# Side-chain replacements in a minibinder against a DUF4288 protein

The target is a bacterial DUF4288 domain-containing protein.

Target sequence: MIYRVTARFKPATAGELRRRLDDGTIAAQQPDGQEMVDSLRRAVVKDDGEVMWSERCYCQPPLTHERATILDHYFNDLTTEAIEDYQEYDGRPFMDYLDALVETPTARSDAT

Starting binder sequence: NFFFIQIFEEIQEKVEGDEEFREFVVKLMKAILSTQMKLRQARESEEEDEEEIEELEQELSLLQEWLLSLYEQLQ

The predicted pose of the binder on its target:
């Protein structure tokens, strides 16, 4: 089945996630790593900071293996809803959001 | 091992016409077999890394439960 996924991203992990989306370490994870990468590349960030994407999953509950192995490292409050087909959502592209976080490290903003 | 191969074969017999799902089940079975091989190698190593063994055992359990869940959904 295909699911609409919503979650809150952990901004401190942006550099790690951005690198891993490109270096093949997530894509190579069996059995569903490439689907995860492809799905996250379609993701958007809504104005409230919530990340949204659509993803195919054969797990019950949805995304159980992906959460245990990857997604829970980078996201909180993950929710799913079954949908009929892949969808593209309105919002800021998640890949652009990650690129912006990597280009402007926030290490000093945590000091105050 | 033989038990999960039989489960895999029964899923493949019951699912006709959904090639994408059938391909996924092949990938899942390959992940199970690969993880079993890695776990065997880790247990036979002279430098037994308990953390690595526990991680591989957890991954194997997740993958096997997943294959069984797919089988049960077809019942």
């Amino acid at each position: 089945m295909i699911y609409r996924v919503t979650a809150r991203f952990k901004p401190a992990t942006a550099g790690e996630l951005r690198r891993r989306l490109d270096d093949g370490t997530i894509a190579a994870q069996q059995p569903d790593g490439q689907e995860m990468v492809d799905s996250l590349r379609r993701a958007v960030v809504k104005d409230d900071g919530e990340v949204m994407w659509s993803e195919r999953c054969y797990c019950q509950p949805p995304l159980t293996h992906e959460r245990a192995t990857i997604l829970d490292h980078y996201f909180n409050d993950l929710t799913t809803e079954a949908i009929e087909d892949y969808q593209e959502y309105d919002g800021r592209p998640f890949m652009d959001y990650l690129d912006a976080l990597v280009e402007t490290p926030t290490a000093r903003s945590d000091a105050t | 091992n033989f038990f999960f191969i039989q489960i895999f074969e029964e899923i493949q017999e019951k699912v006709e016409g959904d090639e994408e799902f059938r391909e996924f089940v092949v990938k899942l079975m390959k992940a199970i077999l690969s993880t079993q091989m890695k776990l065997r190698q880790a247990r036979e190593s002279e430098e037994e890394d308990e953390e690595e063994i526990e991680e591989l055992e957890q991954e194997l359990s997740l993958l096997q439960e997943w294959l069984l869940s797919l089988y049960e959904q077809l019942q």

All structures and binding outcomes described here are computed predictions, and none comes from an experiment.

## 1. Phe21Ser

Replacing Phe21 with serine, in the binder's second helix, decreases predicted affinity. The phenylalanine rests against target Tyr58, and without it the binder cannot be placed reliably. Serine is small and polar, so it probably cannot supply the broad nonpolar surface that suits a tyrosine ring. The starting design remains the parent, on which the next variant is built.

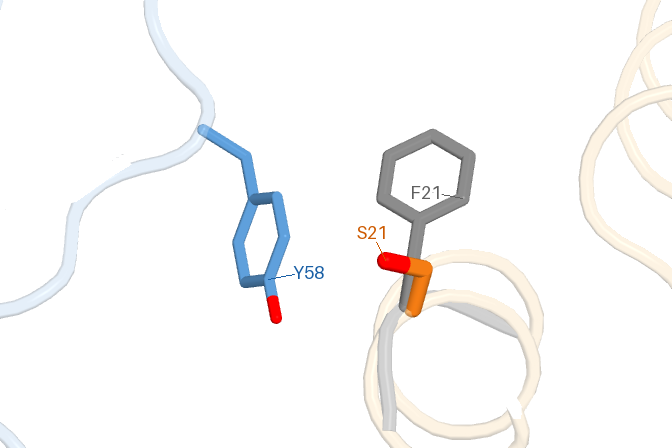
Phe21Ser beside target Tyr58, with the old side chain in gray, the new one in orange and the target in blue. Each close-up shows one of several predicted models, with close polar atoms joined by dashes; only those that persist from model to model count as bonds in the text.

## 2. Glu20Val + Ala31Asn + Glu59His + Trp66Glu

Predicted affinity decreases with these four replacements. In the parent, Glu20 forms a salt bridge with target Arg56, Ala31 meets target Gln30, and Glu59 hydrogen-bonds to target His65. Trp66, in the third helix, lies across a target patch that includes Pro31, Cys59 and His65. The variant's placement is uncertain. Removing a charge pair and putting a carboxylate where a large ring sat are plausible costs, though neither is tested alone.

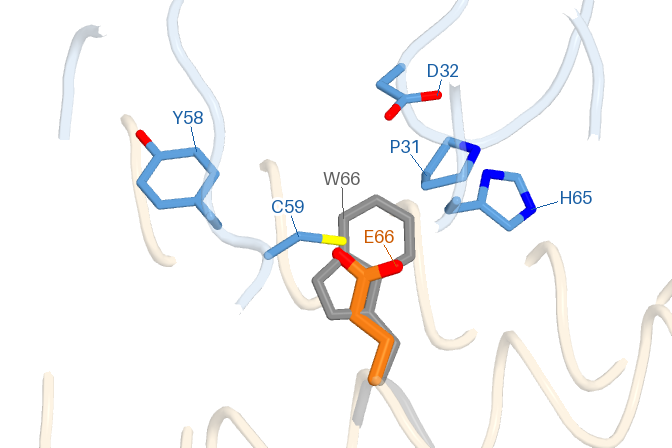
Trp66Glu, with the variant overlaid on the parent's pose, near target Pro31, Asp32, Tyr58, Cys59 and His65.

## 3. Phe24His

Histidine at position 24, in the second helix, increases predicted affinity, and this variant becomes the parent. Both the old and new rings sit against target Pro31 and Tyr58, so the contacts do not explain the gain. One possibility is that a smaller, more polar ring better suits these loops, where target Asp32 lies nearby.

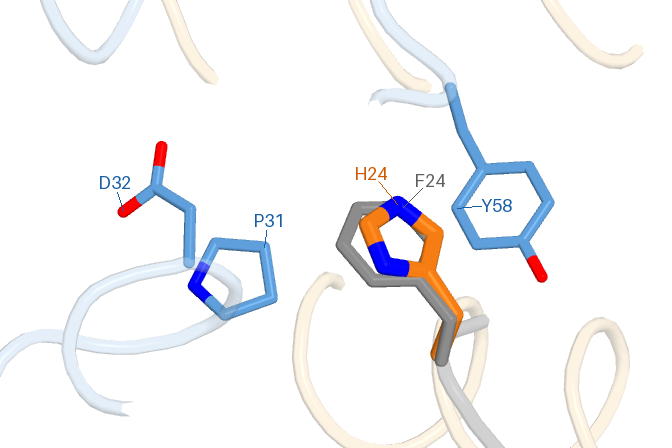
Phe24His among target Pro31, Asp32 and Tyr58.

## 4. Glu20Asn + Lys27Asn + Leu28Phe + Leu62Val

This combination brings a large decrease in predicted affinity and is dropped. The parent's Lys27 lies along target Gln30 and Pro31, its Leu28 also meets that proline, and its Leu62 touches target His65. All these side chains change shape, while Asn20 lacks the charge to pair with target Arg56. No dependable pose emerges, and the loss cannot be assigned to any one replacement.

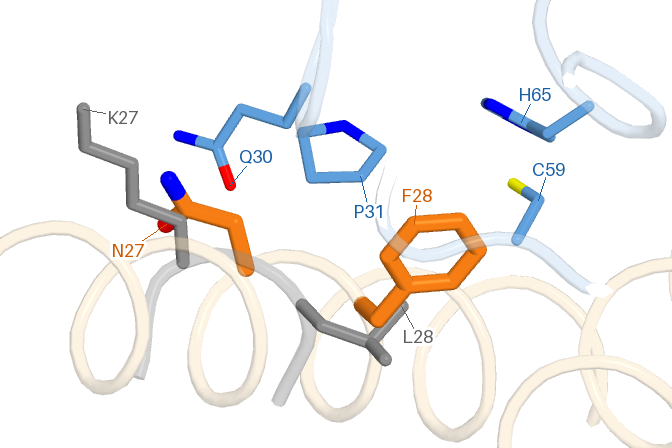
Lys27Asn + Leu28Phe near target Gln30, Pro31, Cys59 and His65.

## 5. Phe21Gln + Leu70His

Predicted affinity decreases sharply for this pair, so the parent stays. Phe21 and Leu70 reach target Tyr58 from the binder's second and third helices. Both replacements are more polar, and the variant has no well-defined position on the target. Together with Phe21Ser, this suggests that Tyr58 favors nonpolar neighbors.

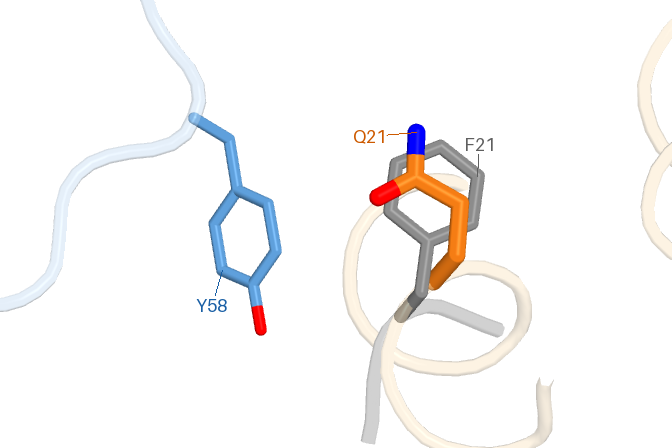
Phe21Gln next to target Tyr58.

## 6. Glu20Asp + Arg22Gln + Glu59Tyr + Leu70Ile

These replacements greatly decrease predicted affinity and are not kept. In the parent, Glu20, Glu59 and Leu70 engage target Arg56, His65 and Tyr58 respectively, while Arg22 has no lasting contact. Tyrosine at 59 is the most drastic change at the interface, swapping an acid for a bulky ring. With the variant's pose unresolved, however, its responsibility is only a guess.

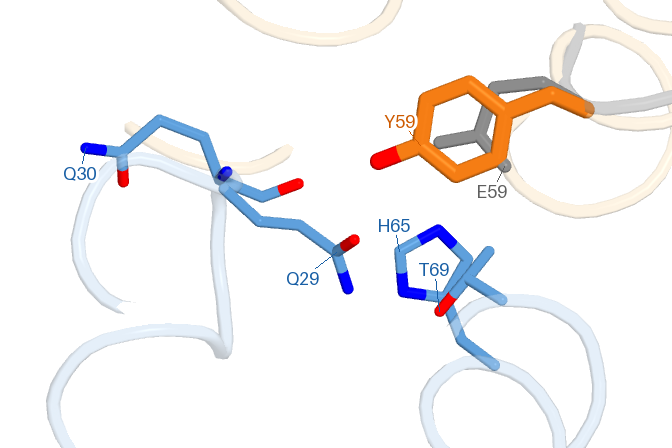
Glu59Tyr, with the variant superimposed on the parent's pose, near target Gln29, Gln30, His65 and Thr69.

## 7. Gln12Lys + Glu20Asp

The pair decreases predicted affinity, leaving the parent in place. Binder position 12, in the first helix, makes no consistent target contact with either side chain. Asp20 is one carbon shorter than glutamate but preserves the salt bridge to target Arg56. The contacts reveal neither why the variant loses nor which replacement is responsible.

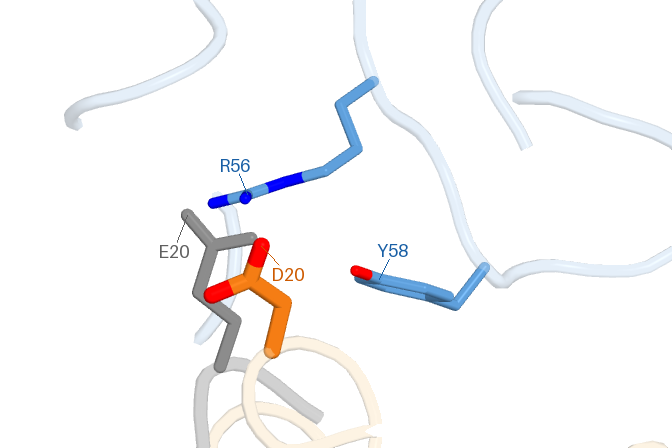
Glu20Asp beside target Arg56 and Tyr58.

## 8. Lys27Trp + Glu59Thr

A steep decrease in predicted affinity follows these replacements, and both are discarded. The parent's flexible Lys27 runs along target Gln30 and Pro31, and its Glu59 touches and hydrogen-bonds to target His65. Tryptophan may be too bulky for the first role and threonine too short for the second, but the modelled complex is too uncertain to confirm either idea.

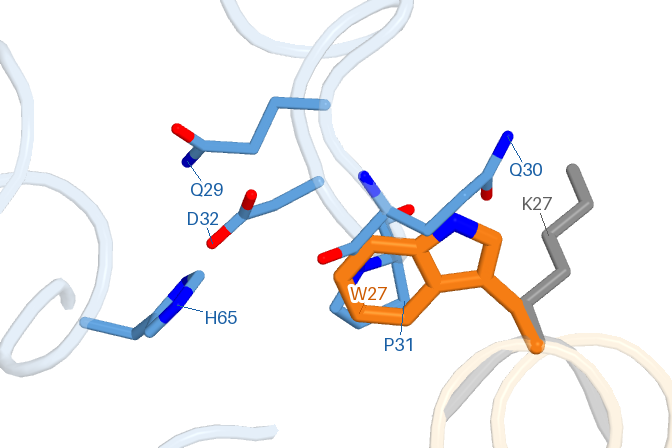
Lys27Trp, with the variant laid over the parent's pose, near target Gln29, Gln30, Pro31, Asp32 and His65.

## 9. Trp66Tyr + Ser69Asn

Predicted affinity increases greatly with these third-helix replacements, making this the new parent. Tyr66 gives up tryptophan's contact with target Tyr58 but stays against Pro31, Asp32, Cys59 and His65, and adds a hydrogen bond to Asp32. Where Ser69 only grazes target Gln60, Asn69 hydrogen-bonds to its backbone.

Elsewhere, binder Gln73 gains a hydrogen bond to the backbone of target Tyr58, while binder Glu59 loses its bond to His65. Loops often leave backbone groups free for amide side chains to pair with, which may contribute here. The credit belongs to the pair jointly.

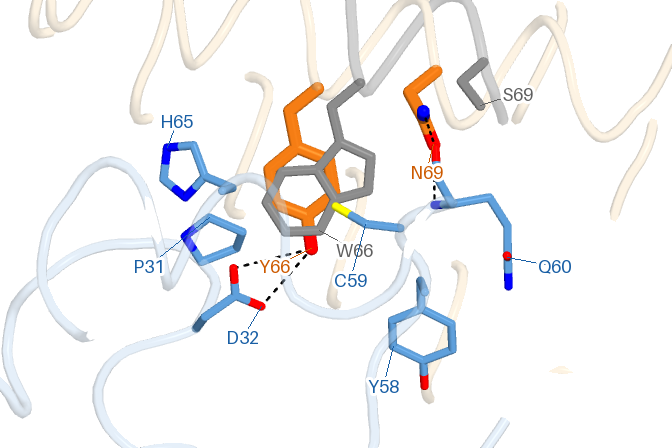
Trp66Tyr + Ser69Asn among target Pro31, Asp32, Tyr58, Cys59, Gln60 and His65.

## 10. Tyr66Ile

Isoleucine at 66 strongly decreases predicted affinity, so tyrosine stays. The new side chain reaches only target His65, abandoning Pro31, Cys59 and Asp32, hydrogen bond included. Binder Gln73 also loses its bond to target Tyr58. Binder Glu59 and Leu62 regain contact with His65, without making up the loss. A short, branched side chain seems unable to span the patch as an aromatic ring does.

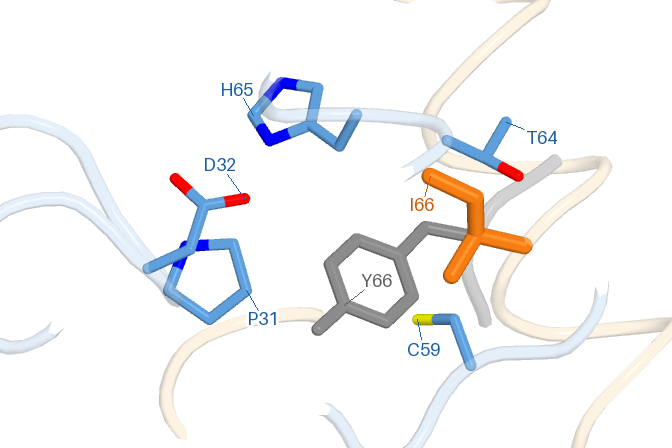
Tyr66Ile near target Pro31, Asp32, Cys59, Thr64 and His65.

## 11. His24Tyr + Lys27Tyr

With tyrosines at both positions, predicted affinity decreases by a wide margin, and the parent is retained. Each keeps its predecessor's target partners: Pro31 and Tyr58 for position 24, Gln30 and Pro31 for 27. Surrounding contacts shift, with binder Ala31 meeting target Gln30, for example, and binder Leu62 leaving target Ala68. The larger rings may nudge the binder out of register, but the contacts do not clearly explain so large a loss.

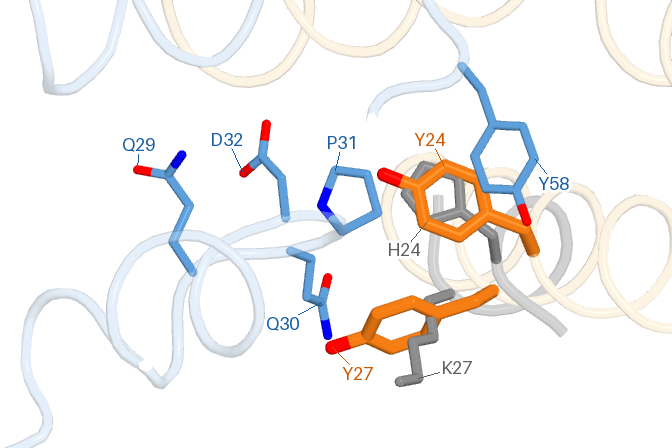
His24Tyr + Lys27Tyr beside target Gln29, Gln30, Pro31, Asp32 and Tyr58.

## 12. Glu20Asp + Lys30Ser + Glu65Asp + Leu67Met

This set increases predicted affinity, and all four replacements pass into the parent. Asp20 keeps the salt bridge to target Arg56, though it no longer nestles against that residue. Binder positions 30, 65 and 67 have no persistent target contact before or after, and Tyr66 loses its hold on target Asp32, including the hydrogen bond.

These contacts do not account for the gain. Glu20Asp also appears in variant 7, with the opposite outcome, which shows why a replacement cannot be judged from one combination.

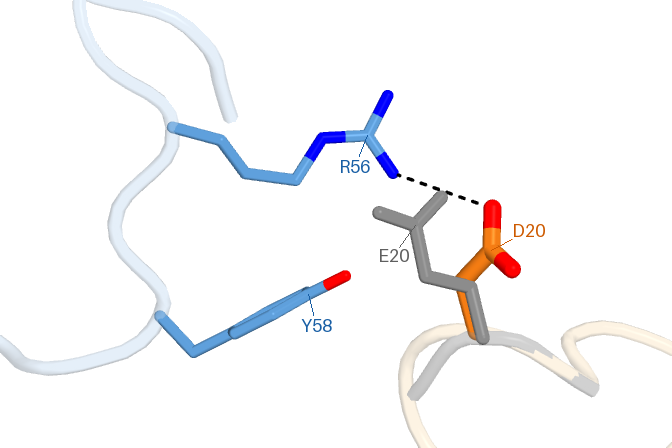
Glu20Asp with target Arg56 and Tyr58.

## 13. Ile7Leu

Predicted affinity is essentially unchanged by leucine at position 7, and the parent keeps isoleucine. This first-helix position has no stable contact with the target in either form. Exchanging hydrophobic side chains of equal size there probably disturbs little.

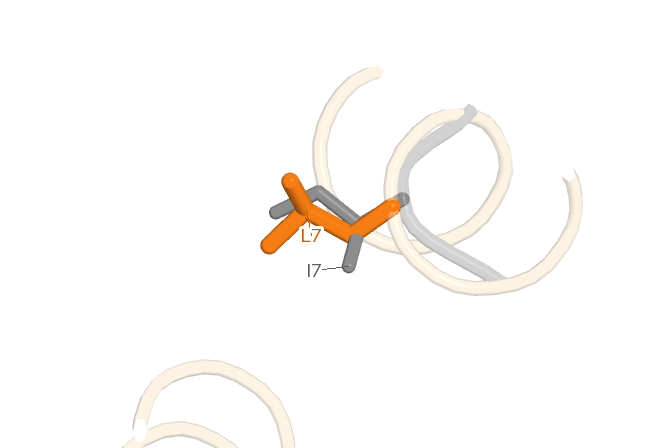
Ile7Leu, with no target residue close enough to be drawn.

## 14. Leu62Met + Tyr66Trp

Together these decrease predicted affinity, and neither is adopted. Met62 keeps leucine's contact with target Ala68 and adds Thr64 and His65. Trp66 adds target Asp32 and Tyr58 to tyrosine's partners and hydrogen-bonds to the Tyr58 backbone, while binder Glu59 recovers its bond to His65.

However, binder Asn69 and Gln73 lose their hydrogen bonds to the target backbone, and Gln73 parts from target Gln60. That grip on the loop may be worth more than the added contacts.

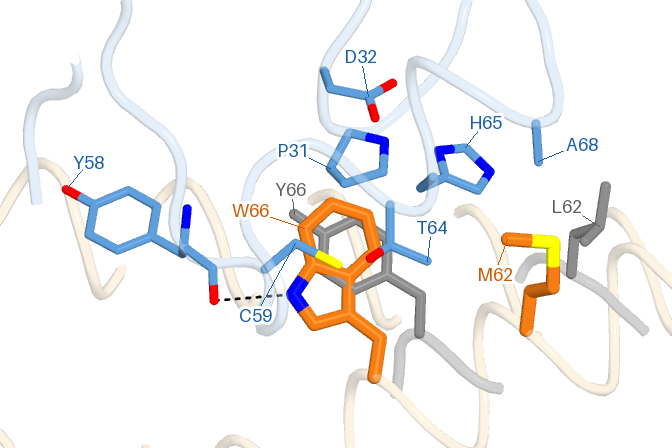
Leu62Met + Tyr66Trp among target Pro31, Asp32, Tyr58, Cys59, Thr64, His65 and Ala68.

## 15. Phe21Trp + Ala31His

The decrease in predicted affinity is large for this pair, so the parent stands. Trp21 still lies against target Tyr58. His31 presses on target Gln30 and hydrogen-bonds to its backbone, where alanine only brushes that residue. Nothing in these contacts explains the loss, although fitting larger side chains could introduce strain.

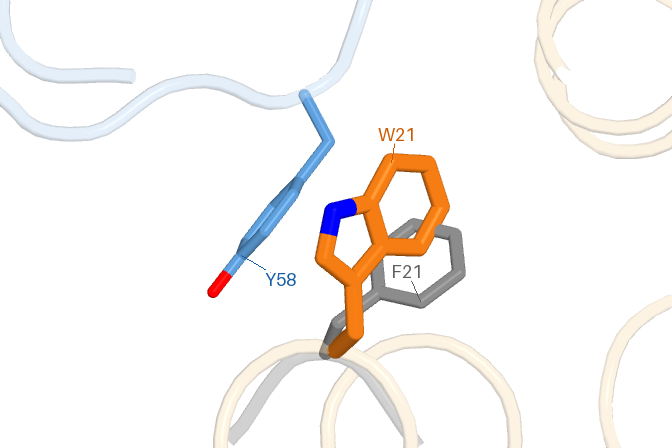
Phe21Trp beside target Tyr58.

## 16. Asn69Ser

Returning position 69 to serine decreases predicted affinity, so asparagine is kept. Both side chains hydrogen-bond to the backbone of target Gln60, so the bond's presence cannot explain the difference. The longer amide may offer better geometry. This reversal isolates one replacement from variant 9 and supports a contribution from Asn69, at least in this parent.

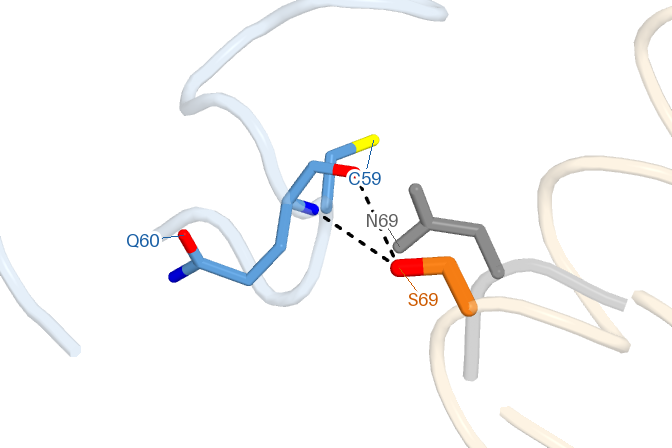
Asn69Ser next to target Cys59 and Gln60.

## The final design and what the target favors

The best design is variant 12, whose predicted affinity is far above that of the start and whose interface is modelled with confidence. It carries Glu20Asp + Phe24His + Lys30Ser + Glu65Asp + Trp66Tyr + Leu67Met + Ser69Asn.

Final binder sequence: NFFFIQIFEEIQEKVEGDEDFREHVVKLMSAILSTQMKLRQARESEEEDEEEIEELEQELSLLQDYMLNLYEQLQ

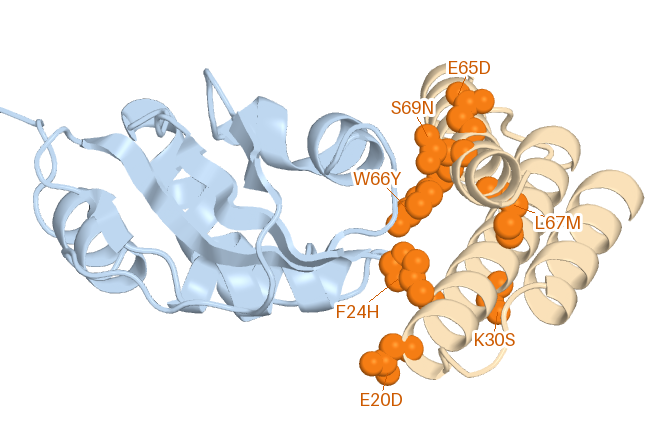
The final complex, with the target in pale blue, the binder in pale orange and side chains that differ from the start as orange spheres.

The predictions favor a binder whose second and third helices cover the target loops around Pro31 and Tyr58. Binder Phe21 and Leu70 give Tyr58 nonpolar neighbors, and the compact His24 bridges both loops, outperforming phenylalanine. Binder Lys27 and Leu28 cover Pro31, Leu62 meets target Ala68, and an acid at 20, of either length, pairs with target Arg56.

At binder position 66, the predictions favor an aromatic ring spanning target Pro31, Cys59 and His65. Tyrosine does well alongside the amides Asn69 and Gln73, which hydrogen-bond to the backbone of target Gln60 and Tyr58.

The clearest things to avoid are a small polar residue at 21 and a short aliphatic one at 66. Combinations that enlarge 21, 24, 27, 28 or 31, or remove the acid at 20, also decrease predicted affinity, though individual blame is uncertain. Overall, the predictions favor side chains that fit these loops and preserve the backbone hydrogen bonds over those that merely add contacts.